# Mutations in an antibody Fv modelled against an Asp23/Gls24 family protein

The target was an Asp23/Gls24 family envelope stress response protein from Bacillota.

Target sequence: MPNKIISKDGTITITKDVIADIAGAATIECYGIVGMATQTLQDSLFQLIGTESLNKGISVKTKDDKISIDLYILVSYGTKISVVAQNIIENVRYKVEKLTGVGIEKINVIVQGVRTID

Starting Fv: VH: QVQLVQSGAEVKKPGASVKVSCRASGYSVYDNGLSWVRQAPGQGLEWMGWIMEGFRASDYSQKLQGRVTMTTDTSTNTVYMELRTLQSDDTAVYYCARSYLEITEEPIIPYIAVWGQGTTVTVSS VL: DVVMTQSPLSLPVTLGQPASISCRSSQSLELNDFDNYLNWFQQGPGQSPRRLIYKSSNRDSGVPDRFSGSGSGTDFTLKISRVEAEDVGVYYCMQNLQSPPTFGGGTKVEIK

Computed backbone of the complex, before any changes:
Amino acid sequence: MPNKIISKDGTITITKDVIADIAGAATIECYGIVGMATQTLQDSLFQLIGTESLNKGISVKTKDDKISIDLYILVSYGTKISVVAQNIIENVRYKVEKLTGVGIEKINVIVQGVRTID
Amino acid sequence: QVQLVQSGAEVKKPGASVKVSCRASGYSVYDNGLSWVRQAPGQGLEWMGWIMEGFRASDYSQKLQGRVTMTTDTSTNTVYMELRTLQSDDTAVYYCARSYLEITEEPIIPYIAVWGQGTTVTVSS
Amino acid sequence: DVVMTQSPLSLPVTLGQPASISCRSSQSLELNDFDNYLNWFQQGPGQSPRRLIYKSSNRDSGVPDRFSGSGSGTDFTLKISRVEAEDVGVYYCMQNLQSPPTFGGGTKVEIK
């Protein structure tokens, strides 16, 4: 189980919600991020998600022994999207792995749009 | 709700240019991406390119490079697609569609979602 | 460019019966063993296309659950569990992993 920590004293299971909460916090601390966004579908308007519900902009998937994270974000003007996305991927991987001990196979950044910070 | 309304049908002669408009509502063309796709009569779909004005970024199909330009007018919330040096095989229905991006590693992956109603462009001598 | 091949080209179906459309890509559409970058669109007669499925199996908002996508790598399938009259039209698969995005040739679904 890729979301389990096994020791001589027993087994700790890290829930998808915990992984998503850590990923959300790590995402919003990165430069160039306005915040997390709702998962946009064909006819829906995306919305900025409040900091108390960041995990609603995050999808955590497990397959066999591997974990994948999708991050739905809004970025600020004047940033290079590839740099912002790479910094997010690096920080989310670092924080999730450091705080949980769970390995992350893939991190995808879905840019829902650009927003002015007023 | 996102809606994309395109300009009306056009008839052009070979060698001319056409400029098709796509006006968005519920959706800022400056803040979000938009793709263009065309469909020749009785044929399948062909991707032409996308534009995301907020990032000052665009990508055009290599087949059409040099002949296509996409621009935005934020005051009217409209994207324009101009195709120059028209030939008869450019006769098609031209669609605009909402786009968004996924960044995984090296590849930037464009998605195509809500489509406009289409604009018929006929090129005939 | 990635070549997308659909079969069949024409699919006559009986109302209430299942239908299945195949799409094959010239290159794998799978990335990192998790996601397959294959999308399905439906175009009704005289209408613009509508996205049904993205990432091979995710139904778009407002798409009936009788539509389902499956497959991985190079081979993908769109299924309609019970065909309804409104399902007539042309169905296209599209890959978006490699630039440019490319579409299959289409499958025309007709009643009968």

All structures and binding changes were computed, and none was measured. Numbering is sequential along each chain; binder residues are marked HC (heavy chain) or LC (light chain), and unmarked residues are the target's.

## HC Asn32Asp, LC Phe34Leu and LC Tyr54Gln

In the starting design, the initial reference, HC Asn32 grazed Phe46, Gln112 and Gly113, and LC Tyr54 rested on Leu41. LC Phe34 lay across Lys61–Lys63, Lys66–Ser68 and Glu105.

The predicted effect on binding was unfavorable, and no reliable pose emerged. Removing two aromatic rings may have cost packing, although no mutation was isolated.

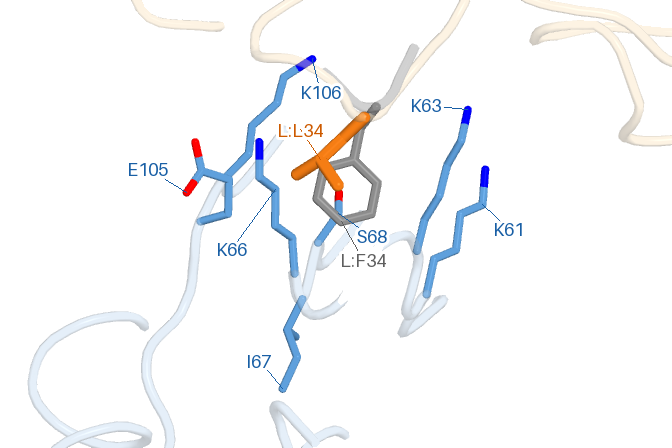
LC Phe34Leu is shown near Lys61, Lys63 and Lys66, with the old side chain gray, the new one orange and target residues blue. The close-ups each come from a single predicted structure, whose polar contacts are dashed; the discussion ignores those that don't recur across predictions.

## HC Phe55Gln, LC Phe34Tyr and LC Ser61Phe

HC Phe55 packed against Val75, Ile81, Val111 and Val114, and LC Phe34 covered the patch around Lys63. LC Ser61 had no lasting contact.

Judged against the reference, computed binding was reduced. The pose was uncertain, but a polar glutamine plausibly suited the hydrophobic site poorly.

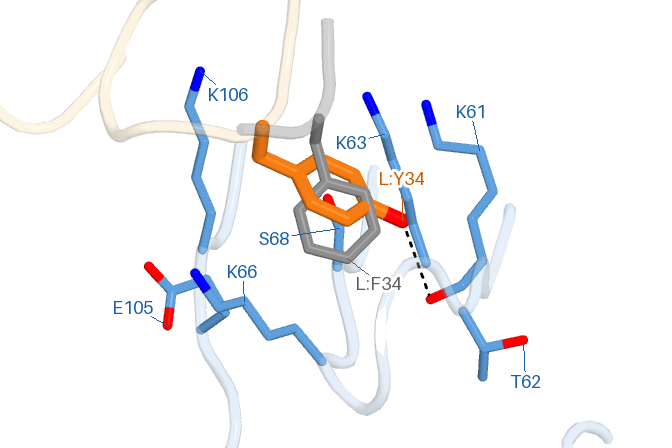
LC Phe34Tyr is shown with Lys63, Lys66 and Glu105.

## HC Glu102His and LC Asp60Tyr

This trial replaced two acidic residues: HC Glu102, against Asn108 and Ile110, and LC Asp60, against Gln42.

The variant was predicted to bind less tightly than the reference. It could not be placed reliably, leaving the cause unresolved.

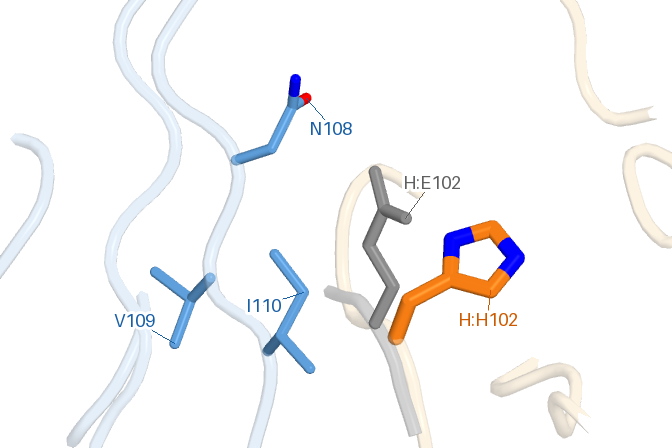
HC Glu102His is shown with Asn108, Val109 and Ile110.

## LC Asp33Glu and LC Asp35Arg

LC Asp33 formed a salt bridge with Lys66 and a backbone hydrogen bond to Lys63. LC Asp35, although close to Asp70, paired with Lys61 and Lys106 and hydrogen-bonded to Asn108.

The mutations made the Fv a far poorer predicted binder, with no dependable pose. Reversing the charge between two lysines was the likelier cause, since it would turn attraction into repulsion.

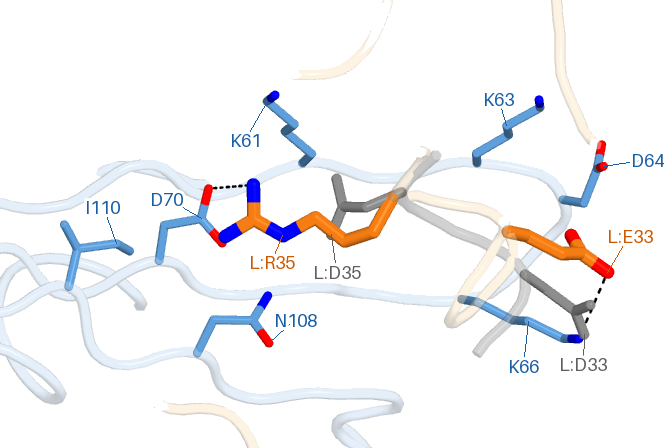
LC Asp35Arg and LC Asp33Glu are shown with Lys61, Lys66 and Asp70.

## HC Asp31Glu and LC Phe34Leu

HC Asp31 hydrogen-bonded to Tyr77 and touched Val114, while LC Phe34 spanned the lysine-rich patch.

The pair disfavored modelled binding and left the pose undefined. Leucine may have covered that patch less well than a flat ring, but it was never tried alone.

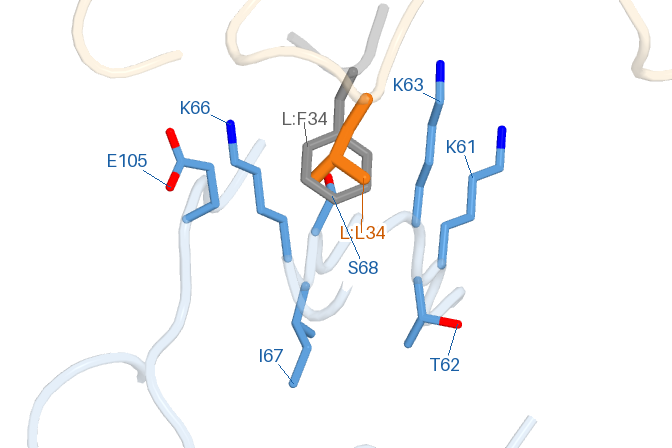
LC Phe34Leu is shown with Lys61, Lys66 and Ser68.

## HC Ile103Leu, HC Val114His and LC Asn32Glu

HC Ile103 packed on helical Ile81 and Ala85 and shared a backbone hydrogen bond with Val109. HC Val114 touched Gln42, and LC Asn32 touched Lys106.

Expected affinity was compromised, and no trustworthy pose resulted. Losing a β-branched residue might have weakened the strand-like pairing, though either accompanying mutation could have been responsible.

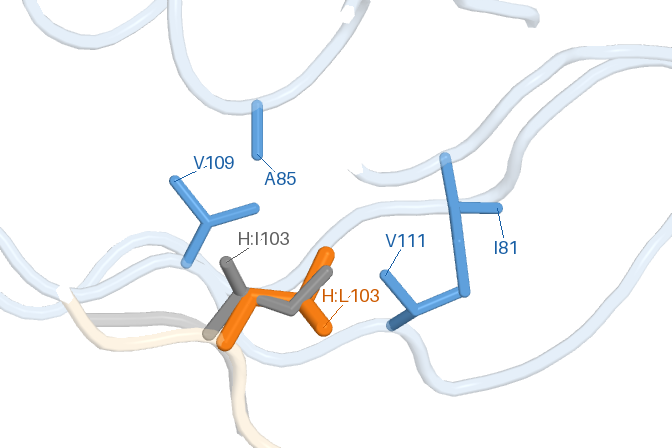
HC Ile103Leu is shown with Ile81, Ala85 and Val109.

## HC Gly54Arg and LC Leu31Tyr

Both mutations added bulk. HC Gly54 had no persistent contact, and LC Leu31 leaned on Lys106.

The computed effect was unfavorable. Crowding was one possible reason, but the pose was too uncertain to show it.

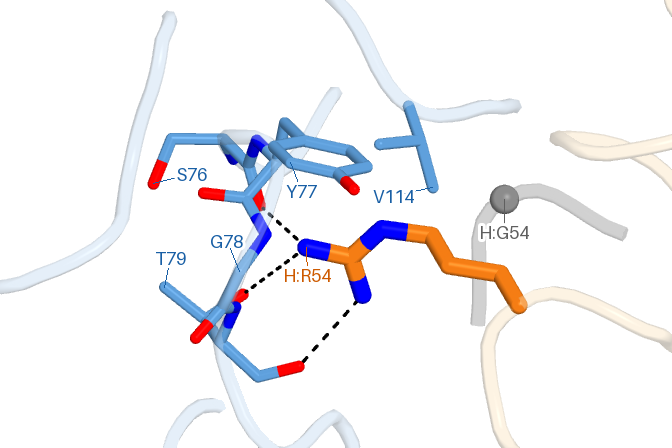
HC Gly54Arg is shown with Tyr77, Gly78 and Thr79.

## HC Ser28Ile and HC Thr104Asn

HC Ser28 made no steady contact, whereas HC Thr104 packed against Asn108.

Predicted binding improved, and the variant became the reference. HC Asn104 kept the packing and added a hydrogen bond to Asn108, while HC Asp31 gained packing on Tyr77. Because HC Ile28 remained unengaged, the new amide was the more plausible contributor.

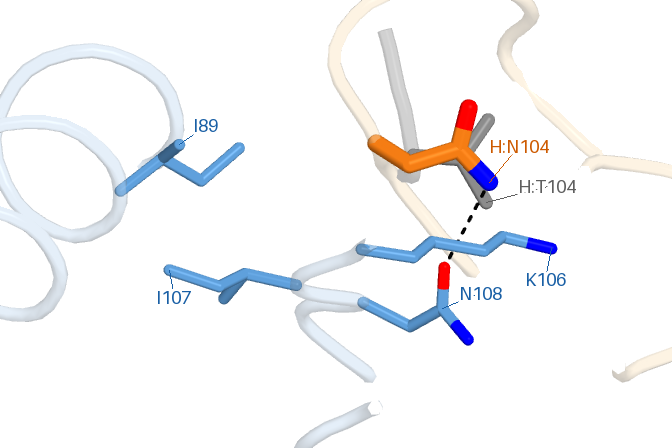
HC Thr104Asn is shown with Lys106, Ile107 and Asn108.

## HC Tyr30Asp and LC Asn32Ala

HC Tyr30 rested against Tyr77, and LC Asn32 against Lys106.

The modelled complex was tighter than the reference, so both mutations were carried forward. LC Ala32 still touched Lys106, but HC Asp30 only brushed Tyr77 and Val114. HC Tyr27 gained Leu45, while HC Asp31 lost Tyr77 and HC Gln1 lost Asp43. These contacts did not readily explain the gain.

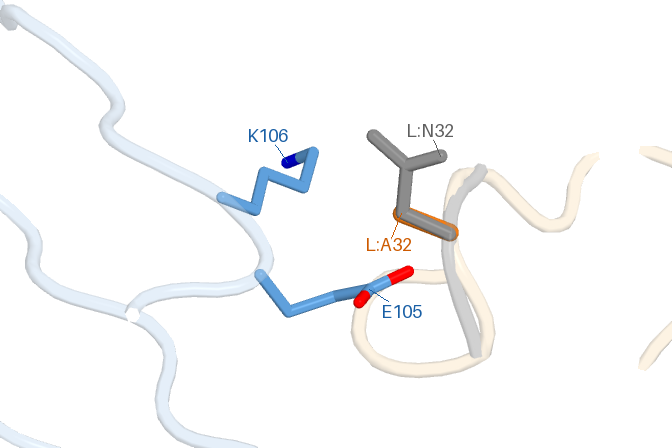
LC Asn32Ala is shown with Glu105 and Lys106.

## HC Phe55Ile, HC Arg56Gly and LC Leu31Val

HC Phe55 occupied the hydrophobic site around Ile81, HC Arg56 had no stable contact, and LC Leu31 touched Lys106.

Together the mutations produced a far better predicted binder, which became the reference. HC Ile55 packed on Thr79, Ile81 and Val114, HC Gly56 stayed unengaged, and LC Val31 retained Lys106. HC Met52 now reached Val114, and HC Arg98 hydrogen-bonded to the Ser44 backbone. Smaller residues may have let CDR-H2 settle closer, although their contributions were not separated.

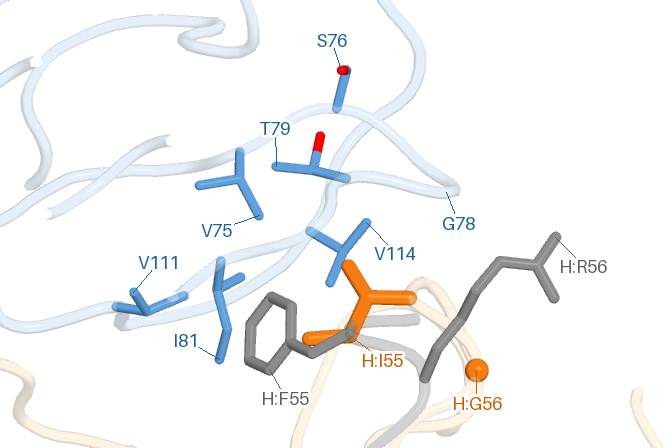
HC Phe55Ile and HC Arg56Gly are shown with Thr79, Ile81 and Val114.

## HC Val29Phe and LC Val31Ile

HC Val29 lacked a regular partner, and LC Val31 lay against Lys106.

The predicted influence on binding was roughly neutral, and the reference stood. LC Ile31 kept Lys106 and HC Phe29 reached Phe46 and Leu74, but HC Asp31 lost its packing on Val114, perhaps offsetting the added hydrophobic contact.

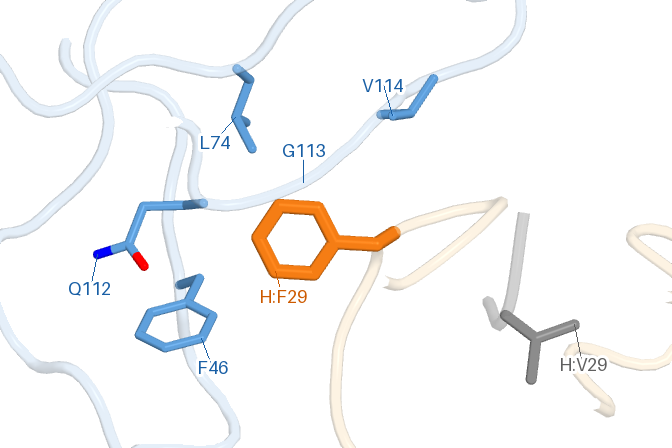
HC Val29Phe is shown with Phe46 and Leu74, the old binder overlaid on the new pose.

## HC Ile55Phe and LC Val31Ile

HC Ile55 touched Thr79, Ile81 and Val114, and LC Val31 touched Lys106.

Computed affinity fell. LC Ile31 kept its contact and HC Phe55 added Val75 and Val111, yet the backbone hydrogen bond between HC Gly54 and Gly78 disappeared. Since LC Val31Ile had appeared in a neutral trial, the ring was the likelier culprit, perhaps by displacing the loop.

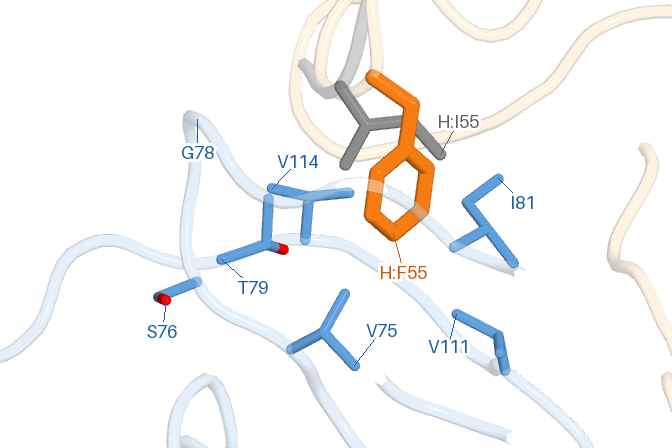
HC Ile55Phe is shown with Val75, Gly78 and Ile81.

## HC Ile55Phe, LC Val31Ile and LC Asp33Gly

This trial combined the same two mutations with LC Asp33Gly. In the reference, LC Asp33 made only a backbone hydrogen bond to Lys63.

The modelled effect was unfavorable. LC Gly33 preserved that bond, LC Ile31 retained Lys106, and HC Phe55 again reached Val75 and Val111 but left Thr79. The HC Gly54–Gly78, HC Met52–Val114 and HC Arg98–Ser44 contacts were lost, again suggesting that the ring disturbed the fit.

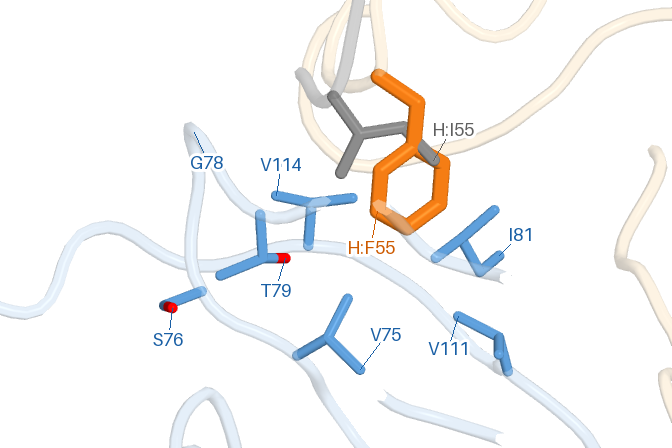
HC Ile55Phe is shown with Gly78, Val111 and Val114.

## HC Asp31Gly, HC Tyr100Asn and LC Tyr37Phe

In the reference, HC Asp31 hydrogen-bonded to Tyr77 and held Val114 through packing and a backbone bond. HC Tyr100 packed on Leu41, Ile110 and Gln112, and LC Tyr37 hydrogen-bonded to Lys106.

Predicted binding was reduced. HC Asn100 kept its neighbors and added a hydrogen bond to Gln112, and HC Met52 gained Val111. However, HC Gly31 retained only the backbone bond, LC Phe37 disengaged, and LC Asp35 lost its salt bridge with Lys106. These polar losses probably outweighed the gains.

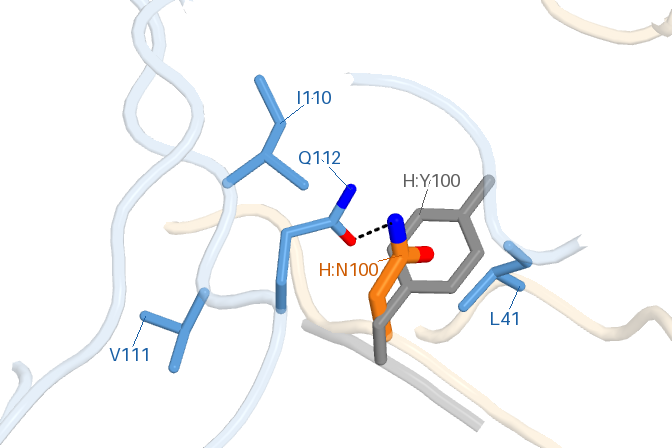
HC Tyr100Asn is shown with Leu41, Ile110 and Gln112.

## The resulting design and the target's preferences

The best design carried HC Ser28Ile, HC Tyr30Asp, HC Phe55Ile, HC Arg56Gly, HC Thr104Asn, LC Leu31Val and LC Asn32Ala. It had a confidently modelled interface and was predicted to bind far better than the start.

Final Fv: VH: QVQLVQSGAEVKKPGASVKVSCRASGYIVDDNGLSWVRQAPGQGLEWMGWIMEGIGASDYSQKLQGRVTMTTDTSTNTVYMELRTLQSDDTAVYYCARSYLEINEEPIIPYIAVWGQGTTVTVSS VL: DVVMTQSPLSLPVTLGQPASISCRSSQSLEVADFDNYLNWFQQGPGQSPRRLIYKSSNRDSGVPDRFSGSGSGTDFTLKISRVEAEDVGVYYCMQNLQSPPTFGGGTKVEIK

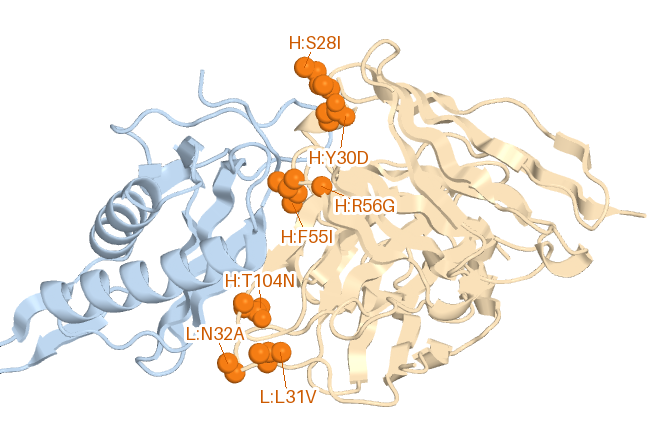
The final complex is shown with the target pale blue, the binder pale orange and the mutated side chains as orange spheres.

The predictions favored a CDR-H3 paired along the target's strand, with HC Leu101 and HC Ile103 backbone-bonded to Val111 and Val109, and an amide at HC 104 facing Asn108. Near Ile81 and Val114, they favored a compact hydrophobic residue at HC 55, flanked by glycines, and aspartate at HC 31 to engage Tyr77. The lysine-rich face appeared to suit aspartate at LC 35, phenylalanine at LC 34, a tyrosine hydroxyl at LC 37 and small residues at LC 31 and LC 32.

Although mutations were only tried in combination, the predictions argued against positive charge between Lys61 and Lys106, removal of the hydrogen bonds to Lys106 and Tyr77, and bulk in CDR-H2 that added packing at the expense of the backbone bond to Gly78.